The starting design is an antibody Fv directed at CutA, a divalent-cation tolerance protein from Pseudomonadota. All structures and effects on binding described here are computed, and none has been tested by experiment.

Target: MSEVLLVVTNLPDRASAERVAEALVIQRVAACVNVLAECVSIYRWEGKLEHANEVPLLIKTTRAAYPKLEVALRKLHPYELPEIIALPVDTGLPEYLNWVVQETQTGNQA

Starting design: VH: QITLKESGPTLVKPTQTLTLTCTVSGFSLEFRKINWIRQPPGKALEWLGVIWAEDFFYYNAAFMSRLTITKDNSKNQVVLTMNNMDPVDTATYYCARFTDKPHSRAIEYWGQGTLVTVSS VL: DIQMTQSPSSLSASVGDRVTITCKASQDIRYTLAWYQQKPGKAPKLLIYDASNRNTGVPDRFSGSGYGTDFTFTISSLQPEDIATYFCQQYKNLPFTFGQGTKLEIK

Modelled complex:
């Protein structure tokens, strides 16, 4: 079980998604963010099925960085109630996982 | 109950600076986004900008040289400042908030609006 | 900036008529369009969001459809209280932009 988390969120458009992705990496609350192709989100609201077009982000971060990541996402996200879900990474290429840890450490450098 | 209320109504003279205060209730401004939108008489609505946080905002390029939006979470207030007012800036000004529903940024909650008149 | 063009600019109809208003975006905005009702001296009221979803408390006679660039707003049976200006808004990209509005009157 690694300290790496995969965080999923959805943005309303590609420009917003890229802006958020860049900000998270610059702030070092994420090591890498994938900006995916547009998807259709299907959900129920007040008893009705609804559809939205959104751009998913896959955010690689760590348990240690997650509280700051969540605050950053809430500030940057255009939705009042953003989707923010974290999944633990069970295993992965050790060198890559170590790089994620290194890039999200905030202790000694800004 | 979510409410937003703009200060005013306001009369300003050309070249003066407009200051409008949006006071909110029924929700905390922490992590909330407030839009400013105006409507000149008989014309389409114009989106002016939005503030996410004290240091994170977006202004419409058409107004950005003279527009400032600030947010004071402790007072439940968002303030619009627009420099160098001109008679063409006469409009009803609204503050507005996005919907609470997930997966959307539709603008759902509007203040009642405040008339700003720019004349000698 | 994404331009929103409404048609018609004004419309007269009788109570009970079906009313149709269109909105065209200058580029693809997917579903990301809202319709508002604005009565004189009042703030806009959100009726339809994401092109086709009725907002809370909005009567079934109001509906919307469309995807991409061409959008339609319909009142299936016009009521006296529906006298207002109706306008669309895209919220796909910043800056958000609005149609010029359609003034609806009763004959």
């Amino acid at each position: 079980m690694s300290e790496v988390l995969l965080v999923v969120t959805n943005l309303p458009d590609r420009a917003s998604a890229e802006r958020v992705a860049e900000a998270l990496v610059i702030q070092r609350v994420a090591a890498c963010v994938n900006v995916l192709a547009e998807c259709v989100s299907i959900y129920r609201w007040e008893g009705k099925l609804e559809h939205a077009n959104e751009v998913p982000l896959l955010i690689k971060t760590t348990r240690a960085a997650y509280p700051k990541l969540e605050v950053a996402l809430r500030k940057l996200h255009p939705y009042e109630l953003p989707e923010i879900i974290a999944l633990p990474v069970d295993t992965g290429l050790p060198e890559y996982l170590n790089w994620v840890v290194q890039e999200t450490q905030t202790g000694n450098q800004a | 109950q979510i409410t937003l209320k703009e200060s005013g109504p306001t009369l300003v003279k050309p070249t003066q600076t407009l200051t409008l205060t949006c006071t909110v209730s029924g929700f905390s401004l922490e992590f909330r986004k407030i839009n400013w939108i105006r409507q000149p008489p008989g014309k389409a609505l114009e989106w002016l900008g939005v503030i996410w946080a004290e240091d994170f905002f977006y202004y419409n390029a058409a107004f950005m040289s003279r527009l400032t939006i600030t947010k004071d979470n402790s007072k439940n207030q968002v303030v619009l400042t627009m420099n160098n007012m001109d008679p063409v800036d006469t409009a009803t000004y609204y503050c507005a908030r996005f919907t609470d529903k997930p997966h959307s940024r539709a603008i759902e909650y509007w203040g009642q609006g405040t008339l700003v008149t720019v004349s000698s | 900036d994404i331009q929103m063009t409404q048609s018609p600019s004004s419309l007269s109809a009788s109570v009970g008529d079906r009313v149709t208003i269109t909105c065209k975006a200058s580029q693809d905005i997917r579903y990301t369009l809202a319709w508002y009702q604005q009565k004189p001296g009042k703030a806009p009221k959100l009726l339809i969001y994401d092109a086709s979803n009725r907002n809370t408390g909005v009567p079934d006679r109001f509906s919307g459809s469309g995807y991409g660039t061409d959008f339609t707003f319909t009142i299936s049976s016009l009521q006296p209280e529906d006298i207002a200006t109706y306008f669309c808004q895209q919220y796909k990209n910043l800056p958000f932009t609005f149609g010029q509005g359609t003034k609806l009157e009763i004959k």

Residues are numbered sequentially along each chain, without an antibody numbering scheme. CDR-H1 and CDR-H2 lie against the target helix and loop running from V71 to E80, with heavy F56 also reaching target R19. CDR-H3 spreads across target Y43, W45 and Y79 and pairs with the acidic residues around them. The light chain makes largely polar contacts along the target stretch from E38 to N53. Each mutant is built on the best design so far, the incumbent, and replaces it only by ranking higher.

Heavy S104I is predicted to destabilize the complex. The serine, in CDR-H3, only grazes target Y79, and the mutant cannot be placed on the target with confidence. A bulky, branched side chain may crowd the loop or change its shape, so the serine stays.

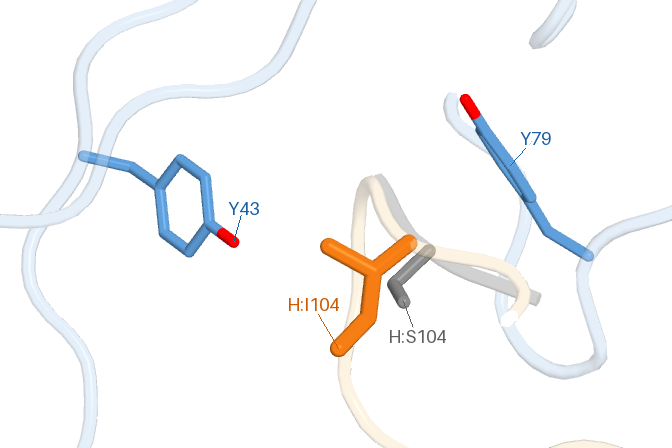
Heavy S104I beside target Y43 and Y79, with the old side chain in gray, the new one in orange and target residues in blue. Throughout, dashed lines are the polar contacts of just the one model drawn; the text follows the consensus of the predictions, so the two can differ.

With light N53R, predicted binding deteriorates. The CDR-L2 asparagine rests against target E50. Arginine might seem a natural partner for that glutamate, but no reliable bound structure emerges to show what it does. Opposite charges need suitable geometry, and this side chain may be too long.

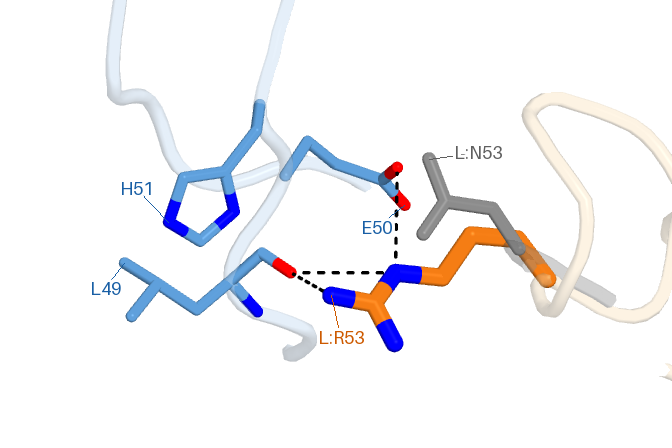
Light N53R with target L49, E50 and H51.

The heavy K33H mutant is expected to perform worse than the incumbent. This CDR-H1 lysine hydrogen-bonds to the backbone of target R74, H77 and Y79, while its own backbone bonds to target E80. The mutant's placement is uncertain, but histidine, shorter and mostly neutral, probably cannot reproduce that network at the end of the target helix.

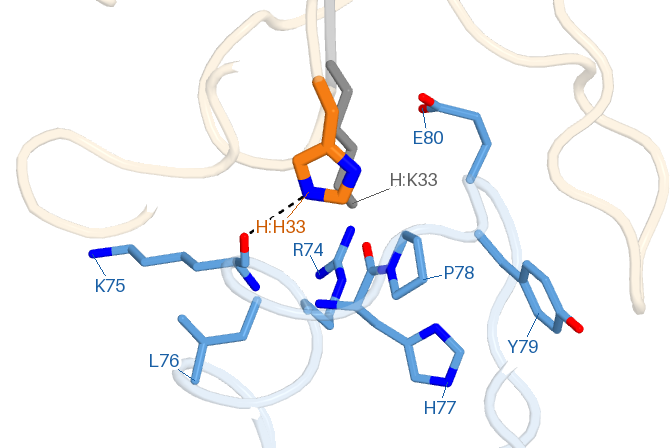
Heavy K33H with the target segment from R74 to E80.

Light R54K+N93D reduces predicted binding. In the incumbent, light R54 in CDR-L2 sits near the like-charged target K48, and light N93 in CDR-L3 brushes target D13. Lysine keeps the first repulsion and aspartate could add another. With no dependable model of this complex and neither edit tried alone, the loss cannot be assigned to either.

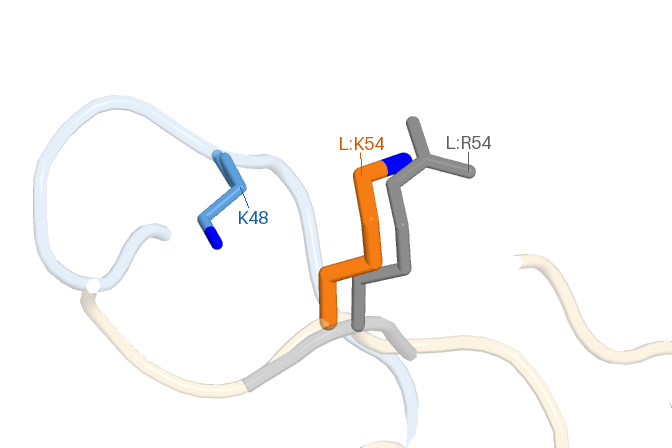
Light R54K near target K48.

After heavy F98Y+D100L, the modelled interface is plausibly more stable, and this mutant becomes the incumbent. Within CDR-H3, F98 lies against target E80, whereas Y98 lies against target P78. Leucine makes little contact, but it removes a negative charge near target E80, and heavy R97 gains a salt bridge to that glutamate. Either edit could account for the gain in this comparison.

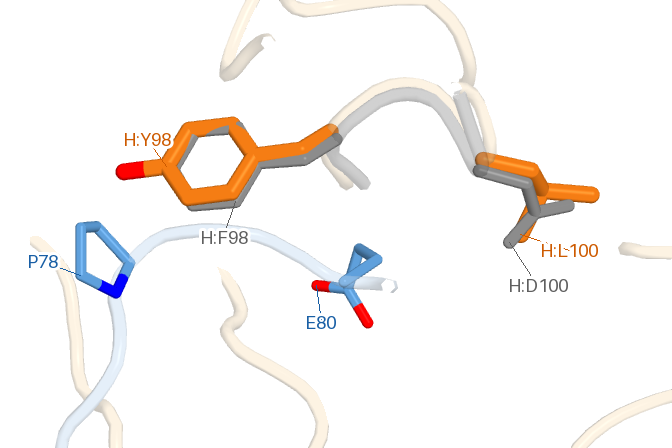
Heavy F98Y+D100L with target P78 and E80.

Heavy P102R is predicted to destabilize the complex severely. The CDR-H3 proline nestles against target W45 and L81, and the mutant has no trustworthy bound arrangement. Arginine probably brings too much bulk and charge to a hydrophobic patch, while giving up the backbone restraint that proline provides.

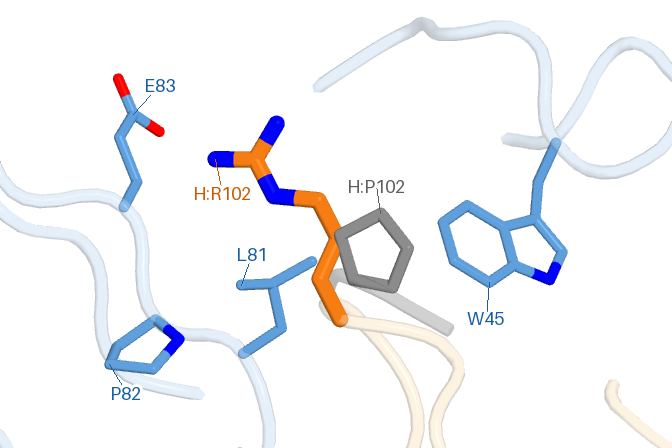
Heavy P102R with target W45, L81, P82 and E83.

With heavy W52L, predicted binding improves greatly, and the edit is carried forward. The CDR-H2 tryptophan contacts target L76 and P78, while leucine keeps just the L76 contact in this model. The contacts alone do not explain so large a gain. One possibility is that the indole is oversized here and a smaller side chain lets the surfaces settle together.

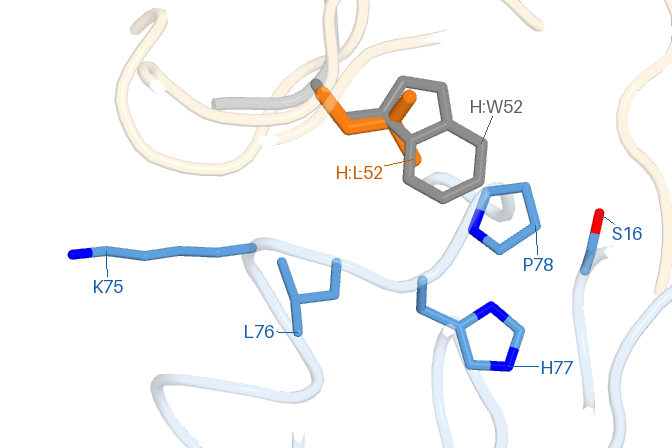
Heavy W52L with target S16 and K75 through P78.

The heavy L100D mutant, which restores the starting aspartate, is expected to perform on par with the incumbent. Leucine only skims target E80 and L81. Aspartate places a like charge near E80 and the heavy R97 salt bridge disappears, while heavy K33 gains a hydrogen bond to the target Y79 backbone. Leucine stays, but the tie suggests that F98Y mattered more in the earlier pair, with the caveat that heavy position 52 has since changed.

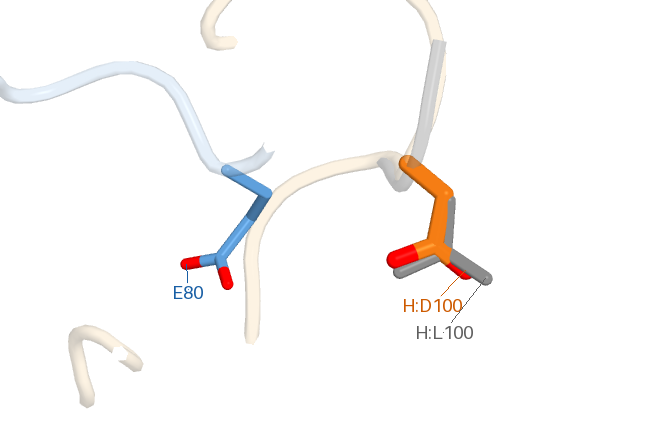
Heavy L100D near target E80.

Heavy F31H reduces predicted binding. The CDR-H1 phenylalanine spans target V71, R74 and K75, whereas histidine reaches only R74. Heavy R97 also loses its salt bridge, and added contacts from heavy K33 to target P78 and Y79 do not compensate. This helix face seems to prefer a larger, less polar ring, which can lie along the hydrocarbon stems of arginine and lysine.

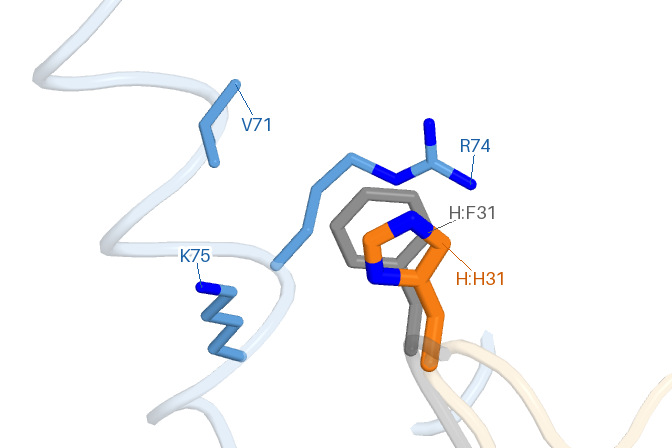
Heavy F31H with target V71, R74 and K75.

After heavy H103T+R105Y, the modelled interface is plausibly far less stable. In CDR-H3, threonine trades the histidine's hydrogen bond to target E54 for one to Y43. Tyrosine keeps the arginine's contacts with target P12 and Y79 and adds P78, but forfeits the salt bridge to D13. Elsewhere, CDR-H2 gains contacts with target K75 as CDR-H1 loses some with R74, K75 and E80. The new contacts apparently cannot replace the lost ones, though neither edit can be blamed alone.

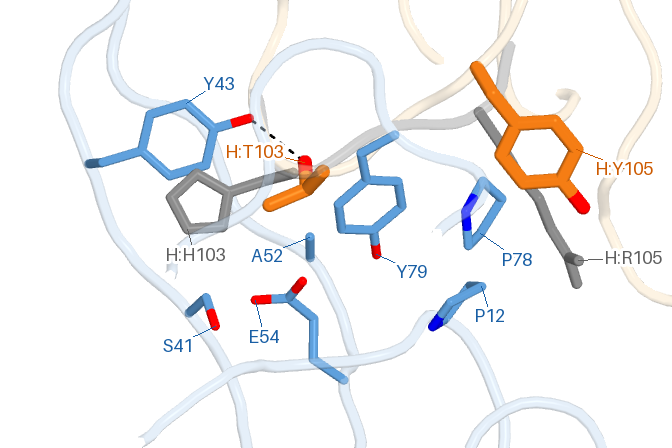
Heavy H103T+R105Y with target P12, Y43, A52, E54, P78 and Y79.

Heavy L100D + light S52R is predicted to leave the stability of the complex about unchanged, so neither edit is kept. Aspartate again sits near target E80 and the heavy R97 salt bridge is again lost, at little apparent cost. Light position 52, in CDR-L2, makes no lasting target contact as serine or arginine, so the added charge has no evident partner.

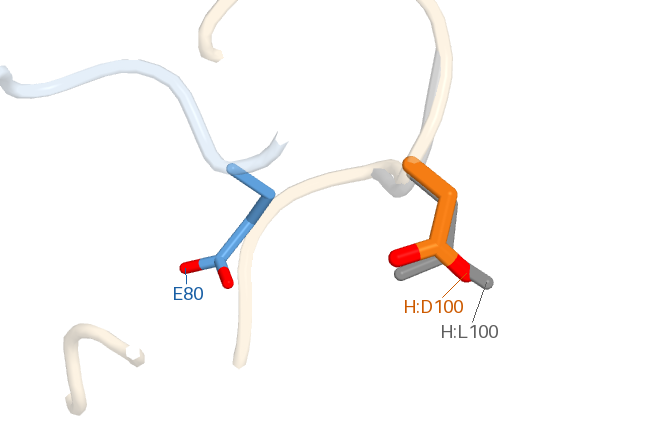
Heavy L100D beside target E80.

With light R30Q, predicted binding holds steady. The CDR-L1 arginine forms a salt bridge with target E38 and leans on target N53. Glutamine keeps both partners, with a hydrogen bond in place of the salt bridge, while heavy F31 loses touch with target V71. A neutral donor seems sufficient here, although the incumbent retains arginine.

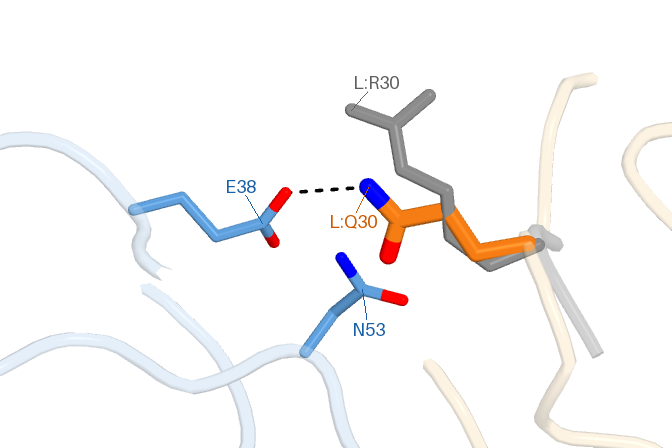
Light R30Q with target E38 and N53.

The heavy L52I mutant is expected to perform worse than the incumbent. Both isomers contact target L76, and heavy K33 even gains contacts with target P78 and Y79, so the contacts do not account for the decline. Isoleucine branches next to the backbone, which may suit this part of CDR-H2 less well.

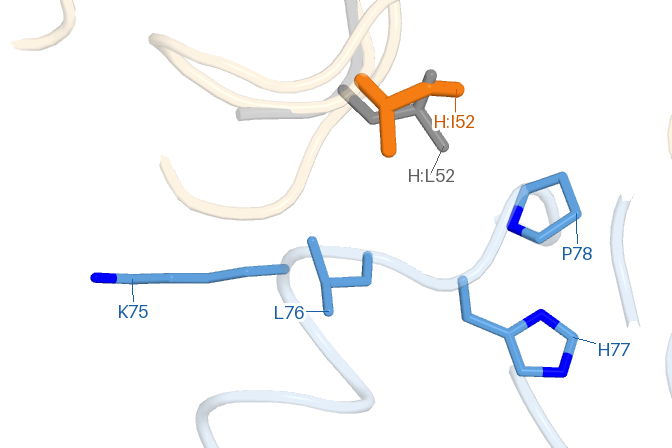
Heavy L52I with target K75, L76, H77 and P78.

Heavy F56D lowers predicted binding. The CDR-H2 phenylalanine covers target R19, V20 and L76, bridging two helices. Aspartate forms a salt bridge with R19 and still touches L76, but loses V20. The charge pair probably fails to repay the loss of buried hydrophobic surface and the cost of stripping water from a carboxylate.

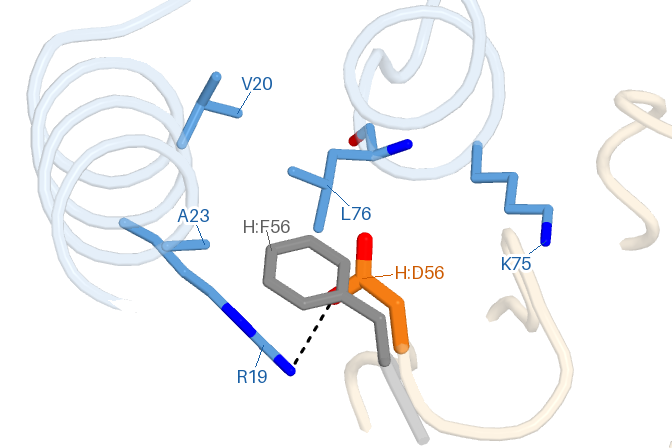
Heavy F56D with target R19, V20, A23, K75 and L76.

After heavy F31Y, the modelled interface is plausibly as stable as before, and phenylalanine stays. Tyrosine keeps the contacts with target R74 and K75 while giving up V71. Set beside the histidine result, this suggests that a six-membered aromatic ring across those two long side chains matters more than reaching the valine.

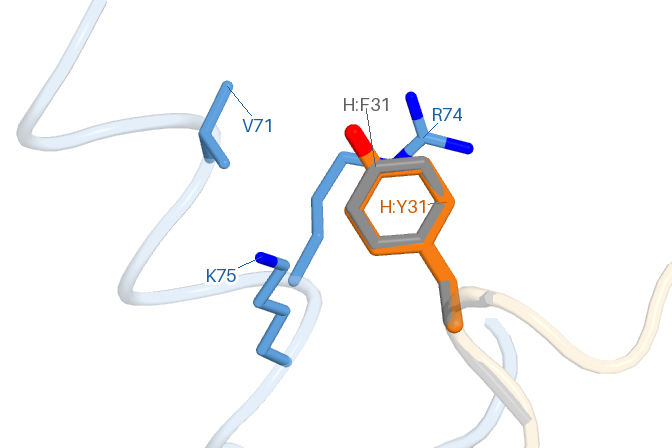
Heavy F31Y with target V71, R74 and K75.

Heavy Y98R is predicted to destabilize the complex sharply. The tyrosine's contact with target P78 gives way to a hydrogen bond with that residue's backbone. Heavy K33 and L100 gain contact with target E80, but heavy R97 loses its salt bridge there and heavy F31 slips off target V71. Both losses are tolerated in other mutants, so the likelier cause is the missing aromatic ring or the new positive charge beside heavy R97.

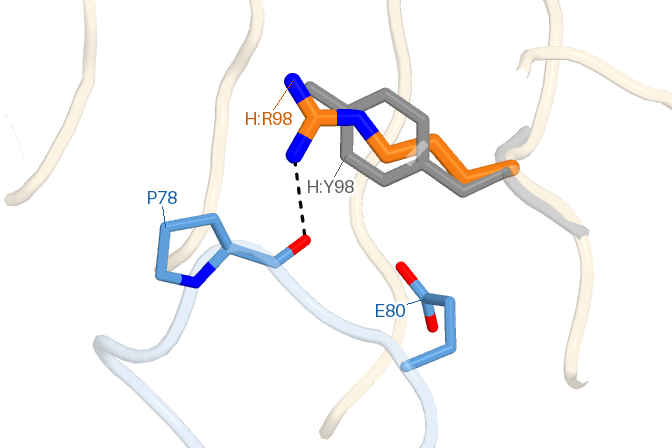
Heavy Y98R with target P78 and E80.

With heavy L52H, predicted binding stays level with the incumbent, which keeps its leucine. Histidine preserves the contact with target L76, hydrogen-bonds to its backbone and also touches target P78. Since leucine and histidine tie while isoleucine and tryptophan fare worse, moderate size without a branch near the backbone seems to count for more than hydrophobicity.

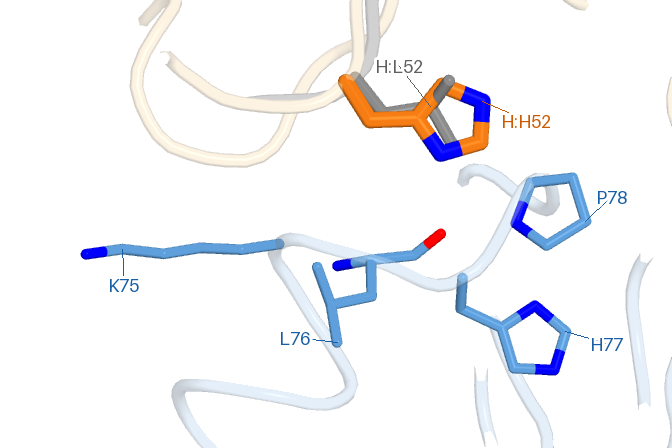
Heavy L52H with target K75, L76, H77 and P78.

The light Y31N mutant is expected to perform better than the incumbent and replaces it. The CDR-L1 tyrosine rests against target H51, whereas asparagine hydrogen-bonds to that residue's backbone. Heavy L100 also gains contact with target E80. A short amide is well suited to an accessible strand backbone, which may explain its advantage over the ring.

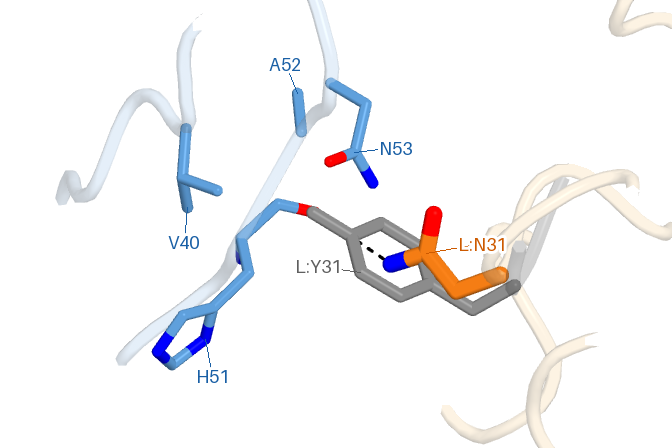
Light Y31N with target V40, H51, A52 and N53.

The best design overall carries heavy W52L+F98Y+D100L and light Y31N. Its predicted binding is far better than that of the starting design, and its interface is modelled with confidence.

Final design: VH: QITLKESGPTLVKPTQTLTLTCTVSGFSLEFRKINWIRQPPGKALEWLGVILAEDFFYYNAAFMSRLTITKDNSKNQVVLTMNNMDPVDTATYYCARYTLKPHSRAIEYWGQGTLVTVSS VL: DIQMTQSPSSLSASVGDRVTITCKASQDIRNTLAWYQQKPGKAPKLLIYDASNRNTGVPDRFSGSGYGTDFTFTISSLQPEDIATYFCQQYKNLPFTFGQGTKLEIK

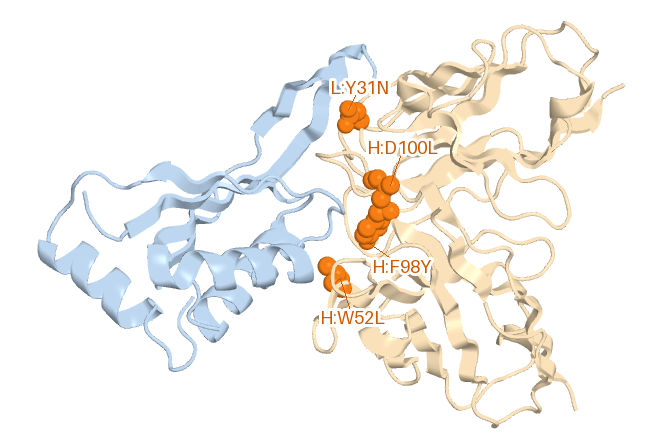
The final complex, with the target in pale blue, the binder in pale orange and side chains that differ from the start as orange spheres.

The predictions favor a binder that grips the target segment from V71 to L81 with closely fitted heavy-chain side chains. That means phenylalanine or tyrosine at heavy 31 along the helix, lysine at heavy 33 for the backbone at its end, and leucine or histidine at heavy 52 beside target L76. Phenylalanine at heavy 56 covers target R19, V20 and L76, tyrosine at heavy 98 meets target P78, and proline at heavy 102 fits against target W45 and L81.

Around this core, they favor polar partners and compact side chains. Heavy H103 and R105, tested only together, pair with target E54 and D13, and serine is preferred to isoleucine between them. Asparagine suits light 31 at the target H51 backbone and light 53 beside target E50. There is more freedom at heavy 100, which accepts leucine or aspartate, and at light 30, where arginine or glutamine can engage target E38.

The changes to avoid are a very bulky or beta-branched residue at heavy 52, histidine at heavy 31 or 33, and a charge in place of the ring at heavy 56, 98 or 102. Although this target surface is rich in charged residues, no mutant that adds a charge improves predicted binding.